The target is a putative acyl carrier protein dehydrase from Flavobacteriia.

Target sequence: MLLNPLEKIVANLPYGDGFKFVDQLLELDEESVIGIYRFRESEYFYKHHFINNPITPGVILIECMAQIGLACLGSYLMRENEGNPQFVFTENHINFLNTVVPETTVIVSAKKEYFRFGKLKVVVQMMDENENKIAEGWMSGMIVNE

Starting binder: MTFDRFLDDIESGRRRVSERDARRKLKIKEFLLEQYAERGDPEGYRRVLSQYRRLARALGLEFER

Predicted complex (target, then binder):
Amino acid sequence: MLLNPLEKIVANLPYGDGFKFVDQLLELDEESVIGIYRFRESEYFYKHHFINNPITPGVILIECMAQIGLACLGSYLMRENEGNPQFVFTENHINFLNTVVPETTVIVSAKKEYFRFGKLKVVVQMMDENENKIAEGWMSGMIVNE
Amino acid sequence: MTFDRFLDDIESGRRRVSERDARRKLKIKEFLLEQYAERGDPEGYRRVLSQYRRLARALGLEFER
Repeated sequence: MLLNPLEKIVANLPYGDGFKFVDQLLELDEESVIGIYRFRESEYFYKHHFINNPITPGVILIECMAQIGLACLGSYLMRENEGNPQFVFTENHINFLNTVVPETTVIVSAKKEYFRFGKLKVVVQMMDENENKIAEGWMSGMIVNE
Repeated sequence: MTFDRFLDDIESGRRRVSERDARRKLKIKEFLLEQYAERGDPEGYRRVLSQYRRLARALGLEFER
């Protein structure tokens, strides 16, 4: 199967299936990325959070934003380098405006603030399929090569 | 604001959208159609297909399915 450049970035992300929160990248360039993910009813955390009231944990929403805004964008920015870069969080500041329930599709957009000395900072937002804002803020991570 | 209200505003001339932004929104609807088909949710599929066709028509884009 041949993958286009965006599909290849997603396929090469260093996450196992149970912790991969990117279905597709819609746009990606030197300055920005837009990605999309459907939170499936079968996600492991819904039976635990909350008991009898499945709601996506805020920390999982942050992870989804980071996988798209830092890992995908950062992998693209490092595409001329050897290796498969991995990301570790350094900071985030996220406001949560609405909850996400099972079978919600989210769209994450991120814009590069800066990328230097292996550190990537982005302004990020998450919306649902009806364009209601779910979360917004900024985050940063350090790119670590193998 | 709901996406149906966004479409109402576009169709009435109360709101403008760039071709780039409209094509981005169409890509999102294409993903949703795939997901609703995979889930076996014909009501969701029909709703999203209607939204897709309305946006495409409002922007003069040809629709082929």

All structures and binding effects described here are computed, not observed in experiments.

The first candidate adds R24Y and F31N to the starting binder, the initial reference, and comes out far behind in the prediction. In the reference, R24 on helix 2 forms a salt bridge with target E27, while F31 rests against target D23, I36 and T105. The candidate cannot be placed reliably. Losing both a charge pair and a large hydrophobic contact is a plausible cause.

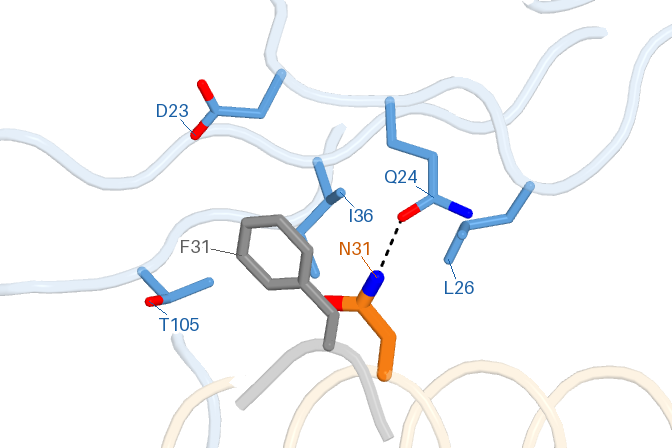
F31N near target D23, Q24, L26, I36 and T105, with the old side chain gray, the new one orange and target residues blue. Each close-up shows one of several predicted models, with close polar atoms joined by dashes; the text goes by what most predictions agree on, which may be fewer bonds.

With R24K and L32F, predicted binding is reduced. Lysine keeps the positive charge but gives up the salt bridge to target E27, instead hydrogen bonding to target S32. The bulkier F32 additionally reaches target I107. The binder shifts, and its R20 and K27 lose their bonds to target E27 and L26, which may outweigh the gains.

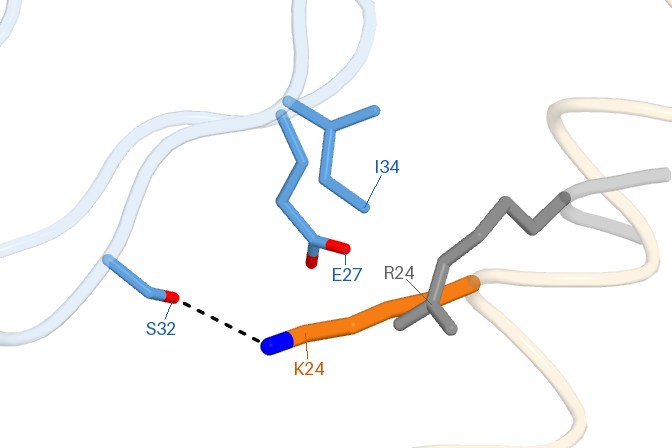
R24K beside target E27, S32 and I34.

A candidate carrying K25Y and F31Y is expected to be a weaker binder. Y25 offers no replacement for the lysine's salt bridge to target E131. Y31 keeps only target I36 of the phenylalanine's partners, perhaps because its hydroxyl fits poorly there. The binder also moves, losing contacts with target L26.

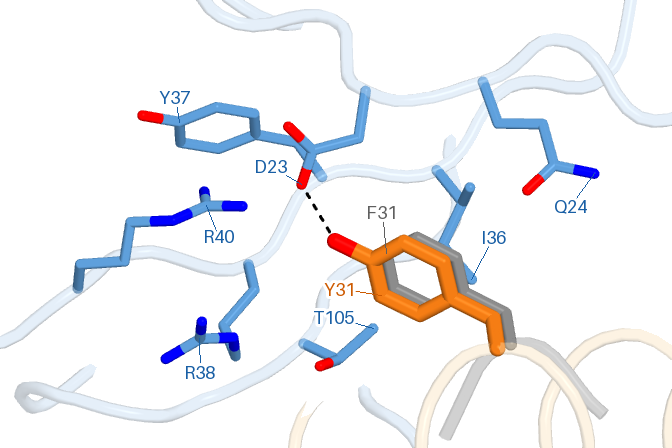
F31Y among target D23, Q24, I36, R38 and T105.

K27M with L32E leaves predicted binding essentially unchanged, and the reference stays. M27 lies against target L26, where lysine made a backbone hydrogen bond. E32 loses the leucine's contact with target T105 and puts a negative charge beside target E129. Binder Q35 and Y36 redirect their hydrogen bonds to target R40 and R38, possibly offsetting the repulsion.

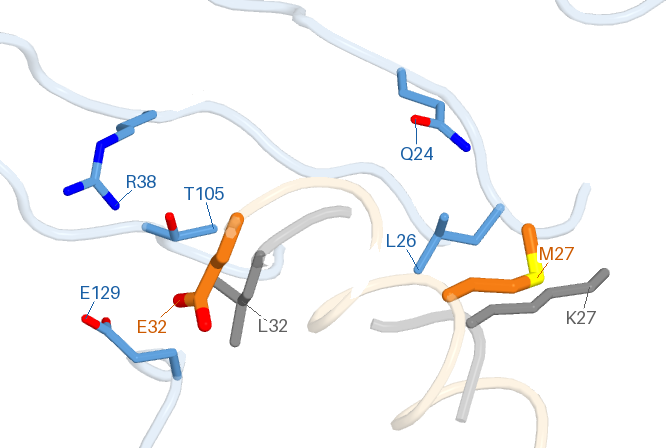
L32E and K27M with target L26, T105 and E129.

The pairing of R24S and R39H is less likely to bind, by the model. S24 reduces the salt bridge with target E27 to a hydrogen bond and no longer touches target I34. H39 avoids the arginine's charge conflict with target R38 but loses its salt bridge to target E103. New bonds from binder R20 and K29 apparently do not compensate.

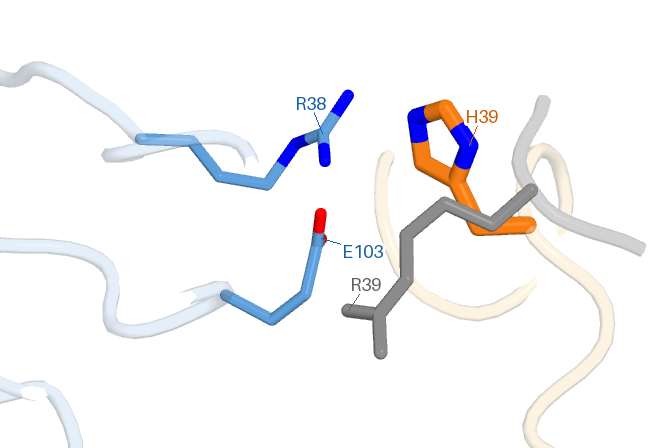
R39H next to target R38 and E103.

With T2N in helix 1 and E34R in helix 2, predicted affinity increases, and this candidate becomes the reference. Binder E34 had no lasting partner, whereas the longer arginine hydrogen bonds to target Q24. Its charge may also suit this largely acidic surface. Position 2 makes no steady contact before or after, but neighboring M1 gains contacts with target E131 and N132, so either mutation could contribute.

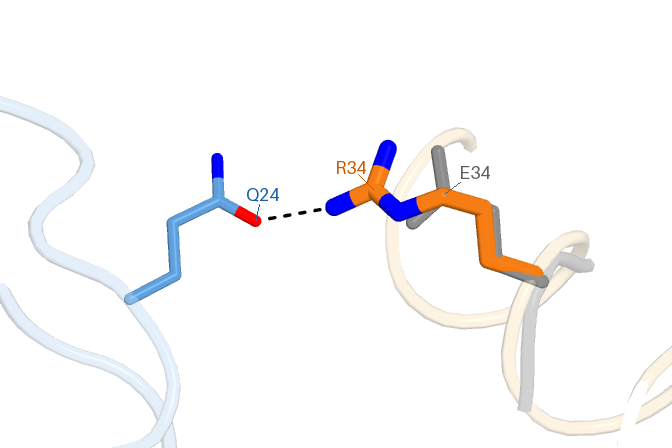
E34R beside target Q24.

Combining R20D and E38A, both in helix 2, greatly reduces predicted binding. Binder R20 loses its salt bridge to target E27, and the binder settles in a different position. Binder E38 only grazed target R38, and alanine makes no contact, so the charge reversal near a target glutamate seems the likelier cause.

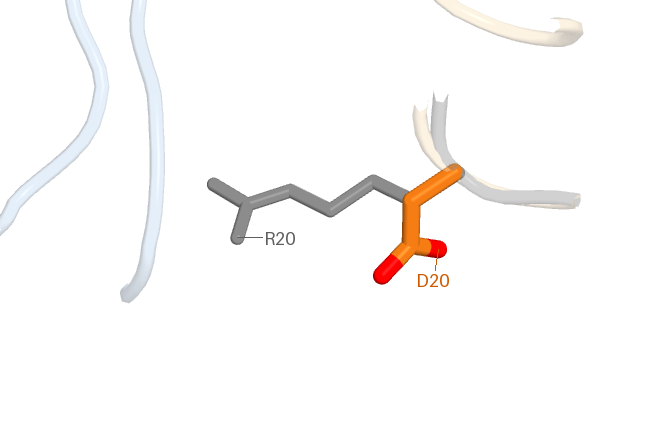
R20D with the old binder overlaid on the new pose, and no target residue near enough to draw.

M1Q and F31M come out about level in the prediction and are not kept. Q1 barely reaches the target loop that M1 engaged, but binder N2 and F3 take over, hydrogen bonding to target N132 and N130. M31 retains contact with target Q24 and I36 and adds L26, suggesting that a flexible hydrophobic side chain can stand in for the ring. Binder R20, R34 and Q35 lose polar bonds with no evident net cost.

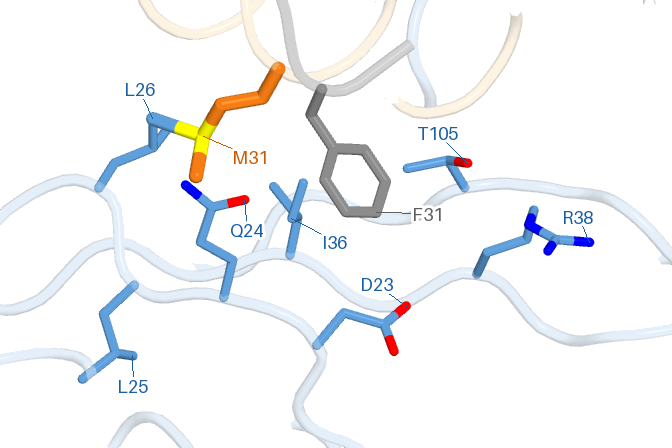
F31M among target D23, Q24, L26, I36 and T105.

For R20V with R24S, predicted affinity decreases. Both arginines formed salt bridges with target E27, and only a serine hydrogen bond replaces them. The binder shifts, and its M1 and K25 lose touch with target E131. Binder I28 packs more widely and K29 pairs with target E131, but this seems insufficient.

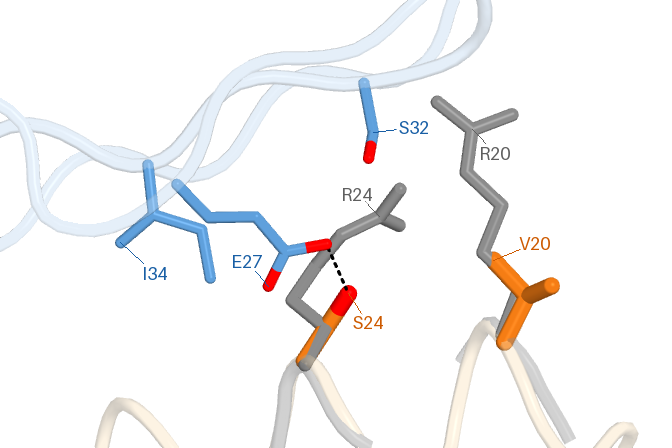
R24S and R20V near target E27, S32 and I34, with the old binder overlaid on the new pose.

The candidate with K25F and L32P is far less likely to bind, by the model. It has no dependable placement, so the explanation rests on general chemistry. Phenylalanine cannot form the salt bridge to target E131, and proline, lacking a backbone amide hydrogen, probably distorts helix 2 where leucine met target T105 and E129.

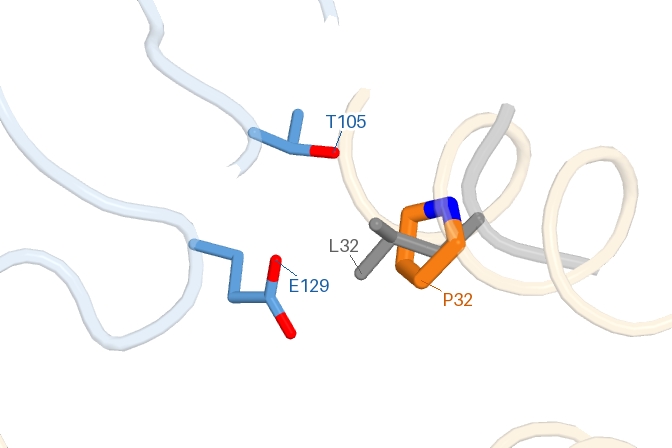
L32P near target T105 and E129, with the candidate overlaid on the reference pose.

M1S together with K25R comes out ahead in the prediction and becomes the reference. R25 preserves the salt bridge to target E131. S1 touches only target N130, giving up the methionine's backbone hydrogen bonds, while binder N2 bonds to target N132 and F3 pairs backbone to backbone with target N130. A similar rearrangement accompanies M1Q without a net gain, so it may not be the whole explanation.

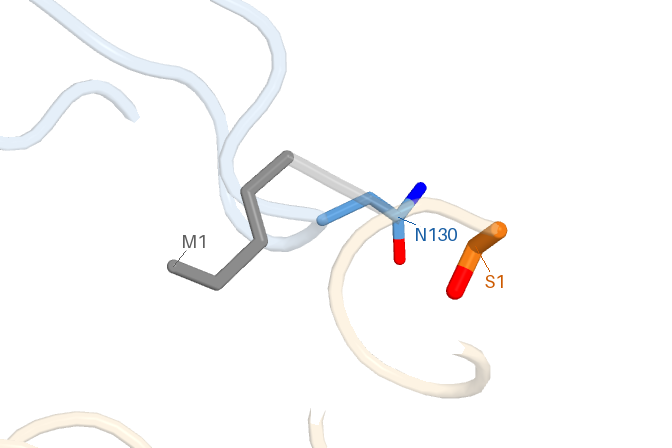
M1S beside target N130, with the old binder overlaid on the new pose.

After K29R and R39L, predicted binding is about unchanged, so the reference stands. Binder R29 hydrogen bonds to the backbone of target E129, just as lysine did. L39 still leans on target R38 but sheds both the repulsion from that residue and the salt bridge to target E103, effects that may roughly cancel.

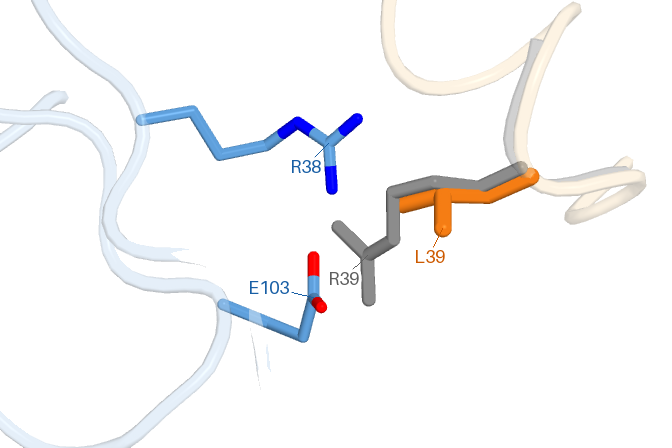
R39L next to target R38 and E103.

S1T plus L32H is expected to give a much weaker binder. No convincing arrangement on the target emerges. Serine to threonine beside target N130 is a modest change, so suspicion falls on the rigid, polar histidine ring replacing leucine against target T105 and E129, although the mutations are not tested separately.

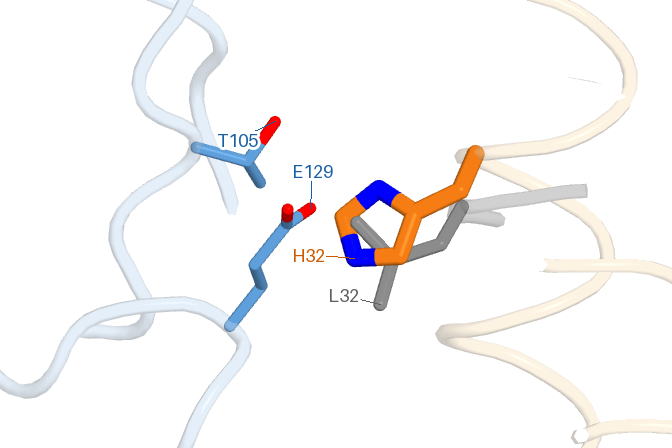
L32H beside target T105 and E129.

With R24V and K29R, predicted binding is improved, and both pass into the reference. V24 loses the salt bridge but still sits against target E27 and I34, while binder K27 picks up a salt bridge to target E27. R29 keeps the backbone hydrogen bond to target E129. Compact packing with the charge pair supplied from elsewhere may be what distinguishes valine from the other replacements at position 24, though K29R could also contribute.

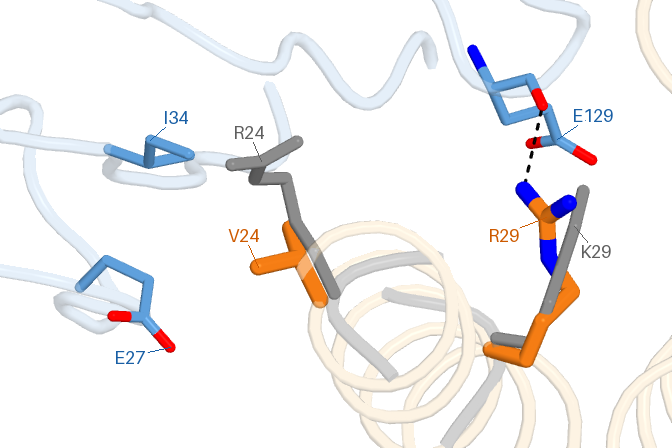
R24V and K29R with target E27, I34 and E129.

L32I and Q35D come out behind in the prediction. D35 gains a salt bridge to target R38 in place of a hydrogen bond, but isoleucine, branched closer to the backbone than leucine, misses target T105. Binder Y36 also leaves target E129, and R39 stops packing against target E103. These losses appear to outweigh the new charge pair.

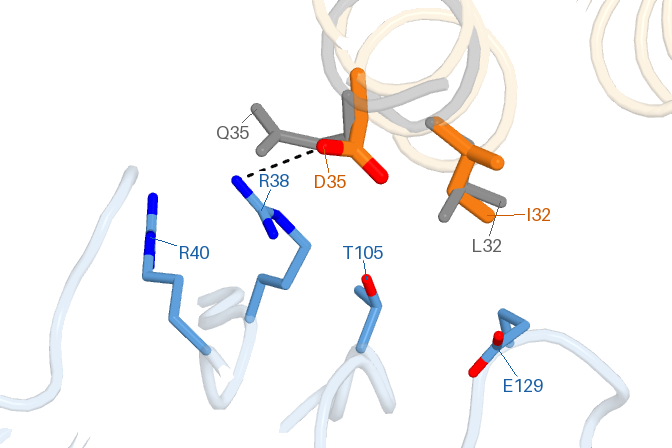
Q35D and L32I with target R38, R40, T105 and E129.

When F3V and F31S are introduced, predicted affinity decreases. V3 still touches target N130 and E131 but lacks the backbone hydrogen bond. The small S31 scarcely reaches target Q24 and I36, and binder I28 loses target I36 as well, probably leaving that hydrophobic side chain poorly covered.

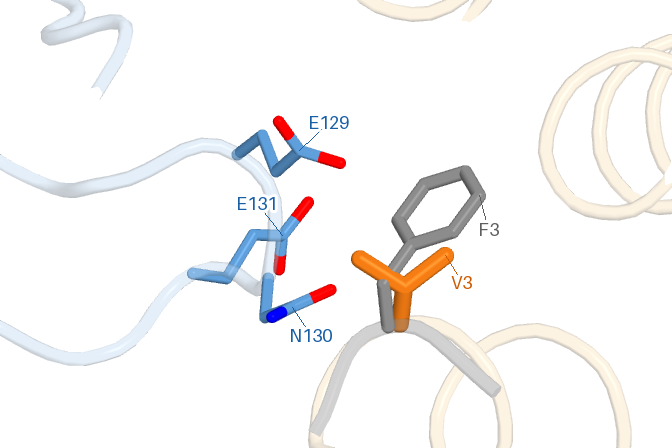
F3V beside target E129, N130 and E131.

The best design overall carries M1S, T2N, R24V, K25R, K29R and E34R. It comes out far ahead of the starting binder in the prediction, with a confidently modelled interface.

Final binder: SNFDRFLDDIESGRRRVSERDARVRLKIREFLLRQYAERGDPEGYRRVLSQYRRLARALGLEFER

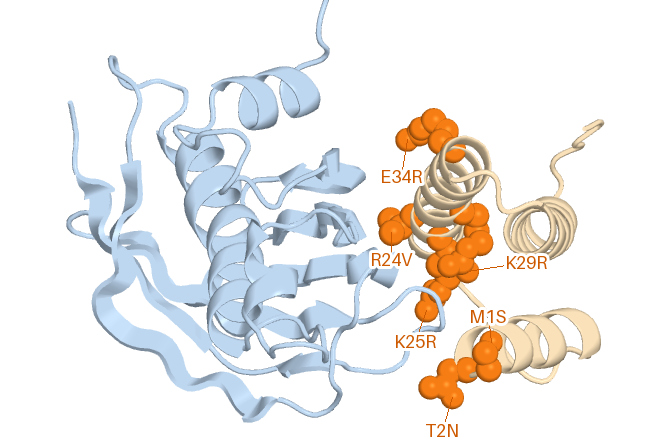
The final complex, with the target pale blue, the binder pale orange and side chains that differ from the start as orange spheres.

The predictions favor a helix that lays hydrophobic side chains across the target's strands. Because mutations come in pairs, the preferences at single positions are inferences. Binder I28 covers target L26, I36 and I107, while F31 and L32 extend that cover to target T105. Position 31 appears to need a sizeable nonpolar residue, phenylalanine or methionine. Leucine is the safest choice at 32, although glutamate is tolerated alongside K27M. Valine suits position 24 when binder R20 and K27 pair with target E27.

Around this core, the predictions favor positive charges and hydrogen bond donors: R25 for target E131, R29 and Y36 for target E129, R34 for target Q24, and Q35 for target R38. Binder N2 and F3 hold the target loop from N130 to N132, while position 39 accepts arginine or leucine. The changes to avoid, judging by the candidates predicted to bind less well, are aspartate or valine at 20, serine, lysine or tyrosine at 24, aromatics at 25, side chains with polar groups at 31, and proline, rings or isoleucine at 32.